# Mutating a minibinder against a PepSY-like domain protein

The target was a putative beta-lactamase-inhibitor-like PepSY-like domain-containing protein from Pseudomonadota.

Target sequence: MKPYYLITTIFAAFMATVGQANAEEKALSKHEVPKAVIEAFEKAHPNAKGVKFEEETFEGKKAYEAEYKEHGKEYEFLYGADGVLLQTEETIDAKTLPQPVVEAISKAYPKATIKEAEKVMKPDGTVTGYEVEIRTEGKKLEIELDTSGKILKTERE

Starting binder: DEDDEDDDDRDLIVVNLYLAFYNMIRSDDLSGFSEEEREEFLAKMYRAYRSGDPDELIELYRYFLSR

All structures and binding outcomes here were predicted by computer rather than measured.

## 1. N16D

N16D was predicted to be deleterious and was dropped. It replaced an amide in the binder's first helix with a negative charge. Neither the starting design nor the mutant had a reliable placement on the target, so contacts could not explain the difference.

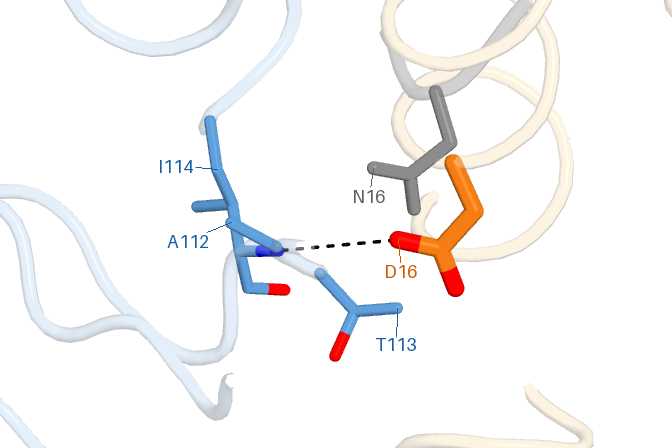
N16D near target A112, T113 and I114, with the old side chain gray, the new one orange and target residues blue. These views use one predicted model apiece and draw its polar contacts as dashes; only those that persist from model to model count as bonds in the text.

## 2. Y18R/Y22R/R50F

Y18R/Y22R/R50F ranked lower than the starting design. Two helix 1 tyrosines became positively charged, and a helix 2 arginine became aromatic. The binding mode remained uncertain, and no single mutation could be blamed.

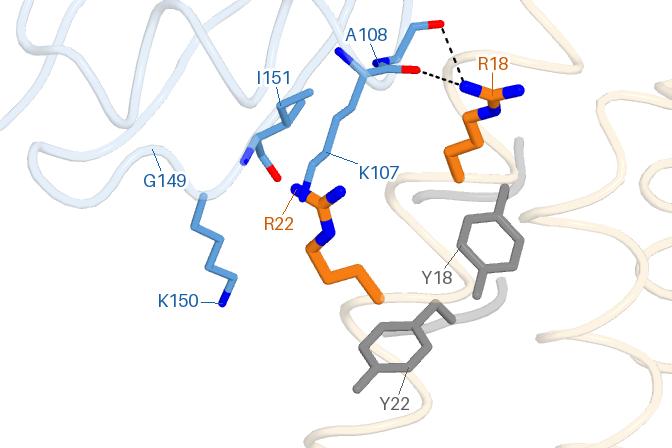
Y22R and Y18R with target K107, A108, G149, K150 and I151, the old binder superimposed on the new pose.

## 3. Y22V

Y22V was predicted to be neutral and was not kept. Trading the helix 1 ring for a small branched side chain still left the binder without a well-defined interface.

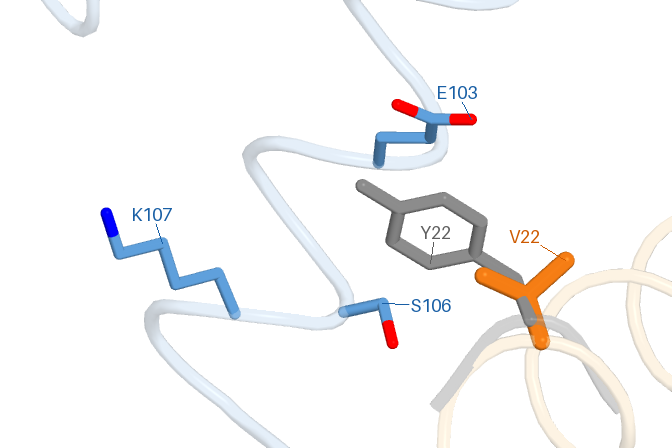
Y22V beside target E103, S106 and K107.

## 4. L12F/L19H/G52Y

The calculation disfavored L12F/L19H/G52Y, so the starting sequence remained the working design. The mutant enlarged one helix 1 leucine, made another polar and replaced a flexible loop glycine. Again, there were no trustworthy contacts to interpret.

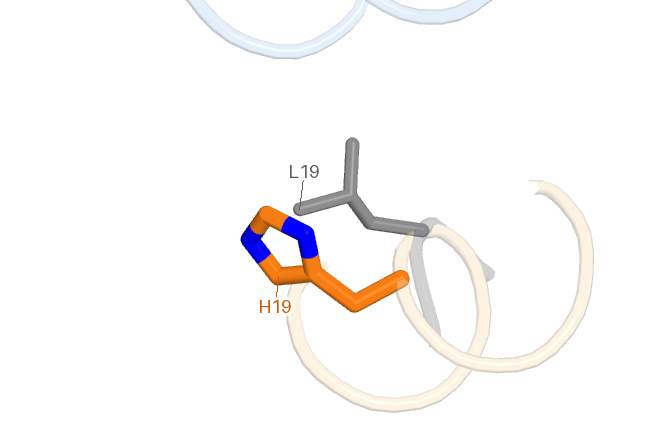
L19H, with the old binder overlaid on the new pose and no target residue close enough to draw.

## 5. D11S/L19M

D11S/L19M was predicted to be strongly beneficial and became the working design. Helix 1 now had a defined place on the target. Binder S11 hydrogen-bonded to target D93 and rested against target K95. Binder M19 nestled among target V102, I105, S106, A112 and I114, with a backbone hydrogen bond to that serine.

Removing the aspartate plausibly avoided repulsion from target D93, while flexible methionine may have fitted the mostly nonpolar patch better than branched leucine. The mutations came together, so neither could take sole credit.

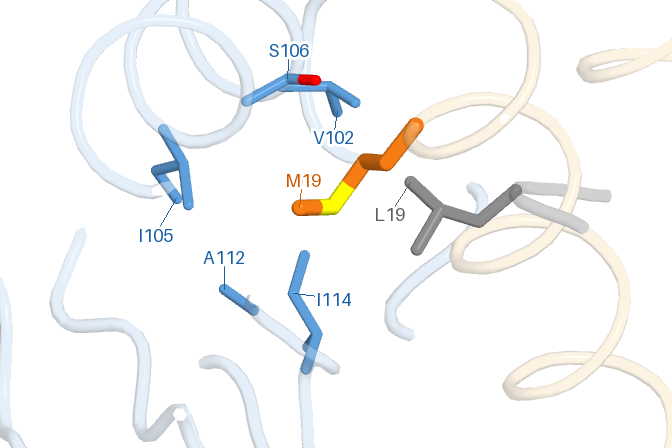
L19M among target V102, I105, S106, A112 and I114.

## 6. S11T/Y22L

S11T/Y22L was predicted to be harmful and was discarded. Binder T11 touched target D93, A94 and K95 but lacked serine's hydrogen bond to the aspartate. Binder L22 lay against target E103 and S106, whereas tyrosine had reached target E103 and K107.

Binder L12 also lost contact with target I114. New hydrogen bonds from binder R26 to target S106, and from binder R50 to the target K95 backbone, apparently did not compensate.

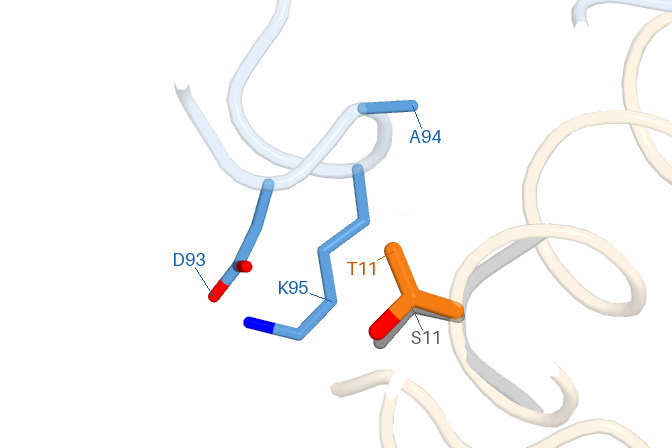
S11T next to target D93, A94 and K95.

## 7. F21L

F21L ranked higher and was carried forward. Neither residue at this helix 1 position made persistent contact with the target, although binder V14 gained contact with target K95. The effect was presumably indirect, perhaps through a change in how the helix settled.

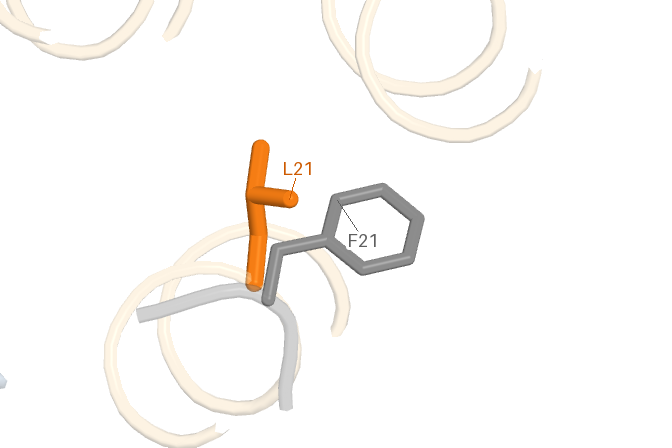
F21L, with no target residue within drawing range.

## 8. Y22L

Y22L alone was predicted to be harmless, and the working design kept tyrosine. Both side chains leaned on target E103 and S106. Binder R26 gained packing and hydrogen bonds with target S106, while binder M19 lost its backbone hydrogen bond there, possibly an even trade.

This pointed to S11T as the likelier liability in mutant 6, although the backgrounds differed by F21L. Threonine's extra methyl group may have disturbed the hydroxyl's alignment with target D93.

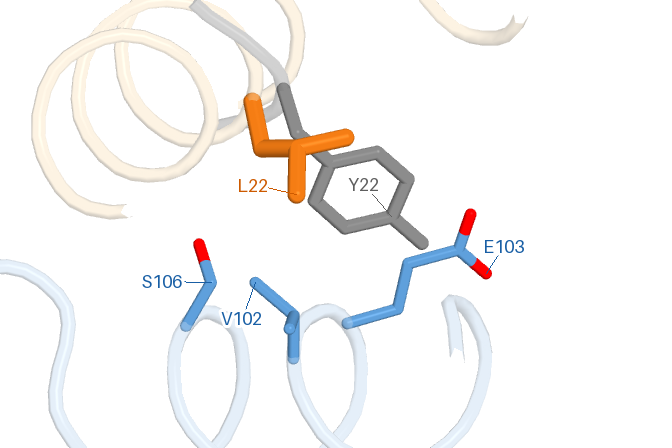
Y22L alongside target V102, E103 and S106.

## 9. I58R

I58R was predicted to be tolerated but was not adopted. Neither isoleucine nor arginine at this helix 3 position consistently reached the target, which fitted the lack of change.

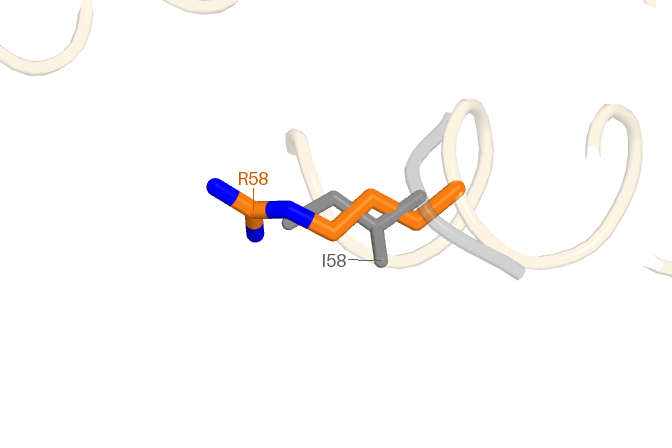
I58R, with no target residue near enough to show.

## 10. V15L/Y22K/Y46H

V15L/Y22K/Y46H was predicted to be severely damaging and was rejected. In the working design, V15 sat against target A94, V102 and I114, binder Y22 against target E103 and S106, and binder Y46 in helix 2 against target Q99.

The mutant could no longer be placed reliably. Leucine may have crowded valine's nonpolar site, or lysine and histidine may have packed less well than the tyrosines, but these possibilities were not separated.

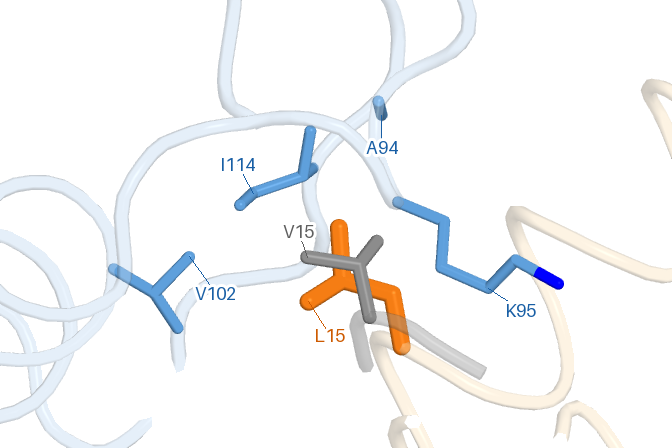
V15L with target A94, K95, V102 and I114.

## 11. S11K/M19N

S11K/M19N ranked far lower and was set aside. Binder S11 had hydrogen-bonded to target D93 and the backbone of target A94 and K95, while binder M19 had covered target V102, S106, A112 and I114.

No dependable binding mode survived. Lysine was probably too long to reproduce serine's close hydrogen bonds, despite a charge complementary to target D93, and asparagine too short and polar for methionine's patch. Either could have caused the loss.

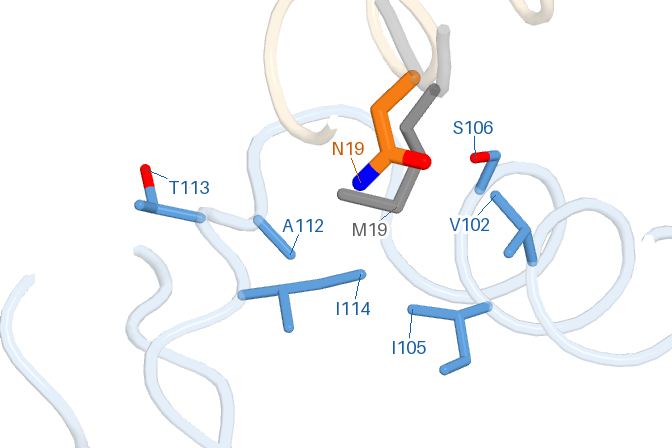
M19N with target V102, I105, S106, A112, T113 and I114.

## 12. Y49L

Y49L was predicted to be advantageous and joined the working design. This helix 2 tyrosine had hydrogen-bonded to the backbone of target K95 and L97 and touched target K95 and Q99. Leucine retained only the packing against target K95, and binder V14 lost its contact with that lysine.

However, binder Y46 gained hydrogen bonds to the backbone of target L97 and Q99, plus contact with target P98. The smaller residue seemingly let a neighboring tyrosine settle in, so giving up hydrogen bonds at one position could benefit the interface overall.

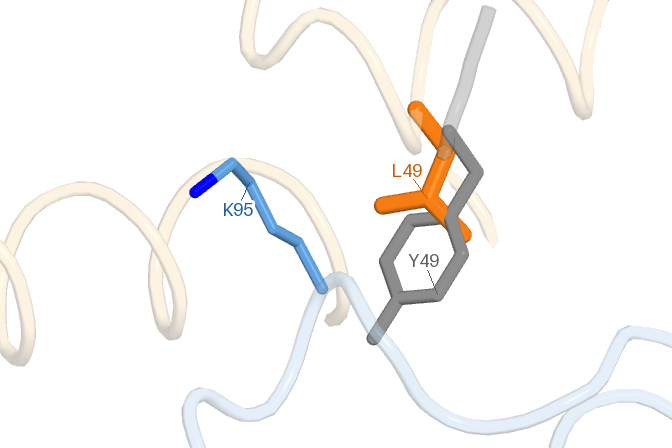
Y49L by target K95, with the old binder superimposed on the new pose.

## 13. E2R/Y22F/L42F

The calculation favored E2R/Y22F/L42F, and all three were carried forward. Binder F22 preserved tyrosine's contacts with target E103, S106 and K107, suggesting that the hydroxyl was dispensable. In helix 2, L42 had only grazed target Q99, whereas F42 made a backbone hydrogen bond to it. Binder N23 also gained contact with target P110.

Binder loop position 2 had no lasting target contact with either charge. Which mutation mattered most remained unresolved.

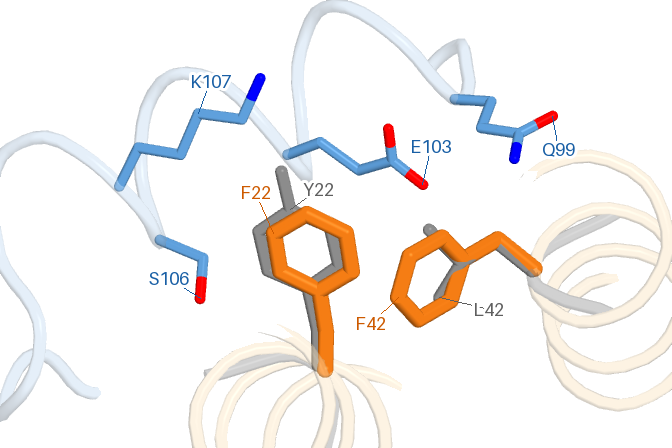
Y22F and L42F with target Q99, E103, S106 and K107, the old binder overlaid on the new pose.

## 14. F22L/D29K

F22L/D29K was predicted to be highly deleterious and was dropped. Binder L22 no longer reached target K107, and loop position 29 stayed off the interface. Binder S11 lost its hydrogen bond to target D93, binder Y18 its packing against target E103, and binder M19 its backbone bond to target S106. Binder R26 gained interactions with that serine, but binder D8 approached the like-charged target D93.

The whole helix may have shifted. Since leucine at position 22 had been harmless in mutant 8, the penalty could have depended on D29K or the changed background.

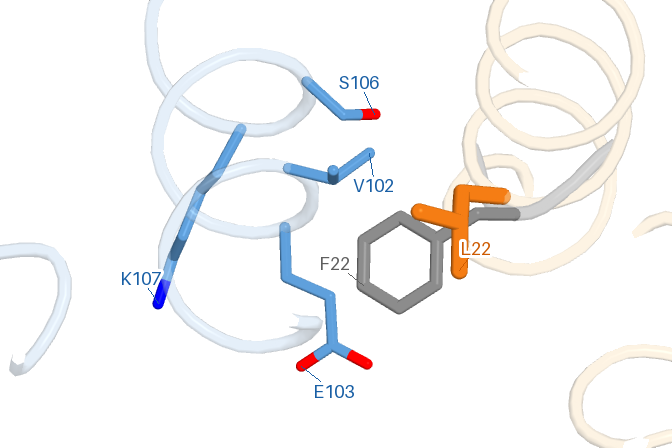
F22L near target V102, E103, S106 and K107.

## 15. Y18F/F22L/A43R

Y18F/F22L/A43R was strongly disfavored by the calculation and was not kept. Binder Y18 had touched target V102 and hydrogen-bonded to target E103, binder F22 had spanned target E103, S106 and K107, and binder A43 had brushed target Q99.

The mutant had no convincing placement. The missing hydroxyl, the missing ring and a bulky arginine on helix 2 were all possible causes.

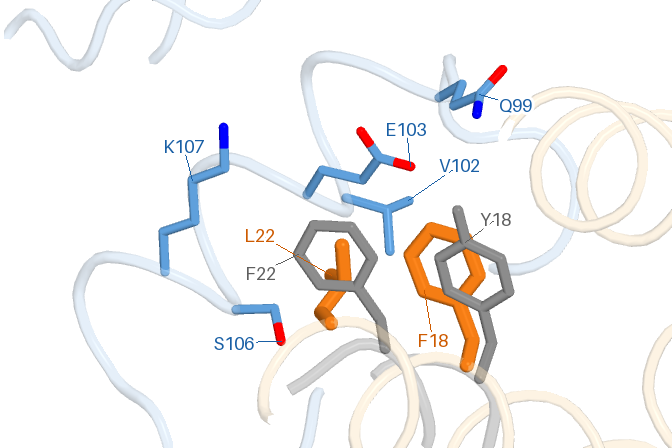
F22L and Y18F with target Q99, V102, E103, S106 and K107, the mutant superimposed on the earlier design's pose.

## 16. F22L/N23A/L30G

F22L/N23A/L30G ranked far lower, leaving the working design unchanged. Binder N23 had hydrogen-bonded to the side chain and backbone of target S106 and rested against target P110, while alanine only skimmed both residues. Binder L22 again missed target K107, and loop position 30 had no stable target contact before or after.

Binder S11, Y18 and M19 lost the same interactions as in mutant 14, despite a new hydrogen bond from binder R26 to target S106. The repetition cast suspicion on F22L in this background, though it was never tested alone here.

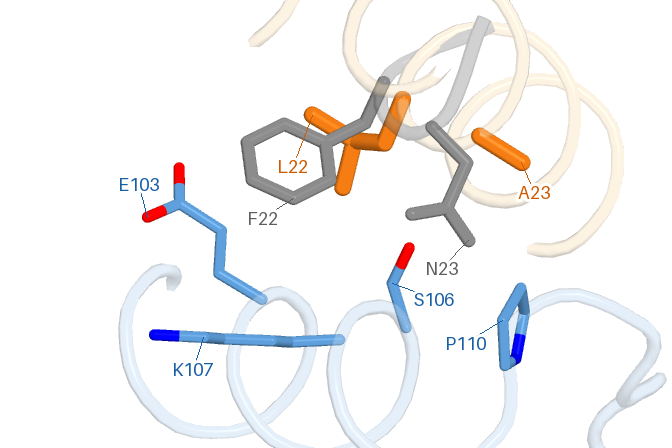
F22L and N23A beside target E103, S106, K107 and P110.

## 17. D3E/I13R/Y18F

D3E/I13R/Y18F was predicted to be neutral and was not adopted. Binder positions 3 and 13 remained off the interface. Binder F18 kept the packing against target V102 and E103 but lost the hydrogen bond to the glutamate. That bond therefore seemed dispensable, making Y18F alone an unlikely explanation for mutant 15.

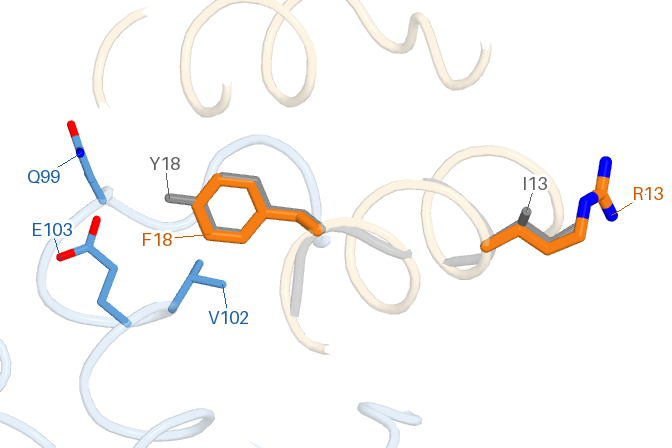
Y18F and I13R with target Q99, V102 and E103.

## The final design and what the target favored

Mutant 13 was the best overall, ranking far above the start with a confidently predicted interface. It carried E2R/D11S/L19M/F21L/Y22F/L42F/Y49L.

Final binder: DRDDEDDDDRSLIVVNLYMALFNMIRSDDLSGFSEEEREEFFAKMYRALRSGDPDELIELYRYFLSR

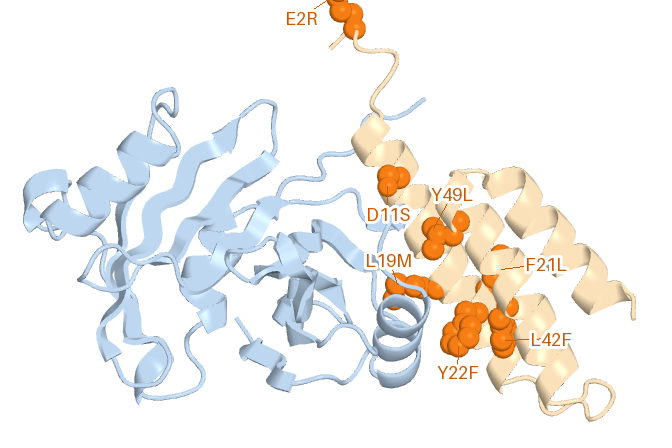
The final complex, with the target pale blue, the binder pale orange and side chains differing from the start as orange spheres.

The predictions favored a first helix with nonpolar V15 and M19 on the patch around target V102 and I114, flanked by binder L12 and an aromatic residue at position 18. Compact polar residues supplied hydrogen bonds: binder S11 to target D93, binder N16 to the target I114 backbone, and binder N23 to target S106. Binder F22 and R26 reached target K107, and a ring at position 22 looked safest in the final background.

On helix 2, the calculation favored leucine at position 49, with Y46 bonding to the backbone of target L97 and Q99. Binder F42 and R50 added contacts with target Q99 and T96, respectively.

The predictions argued against a charged or branched residue at binder position 11, a polar one at 19, a larger one at 15, and removal of the amide at 23. Those warnings came from combined mutations, so each remained tentative.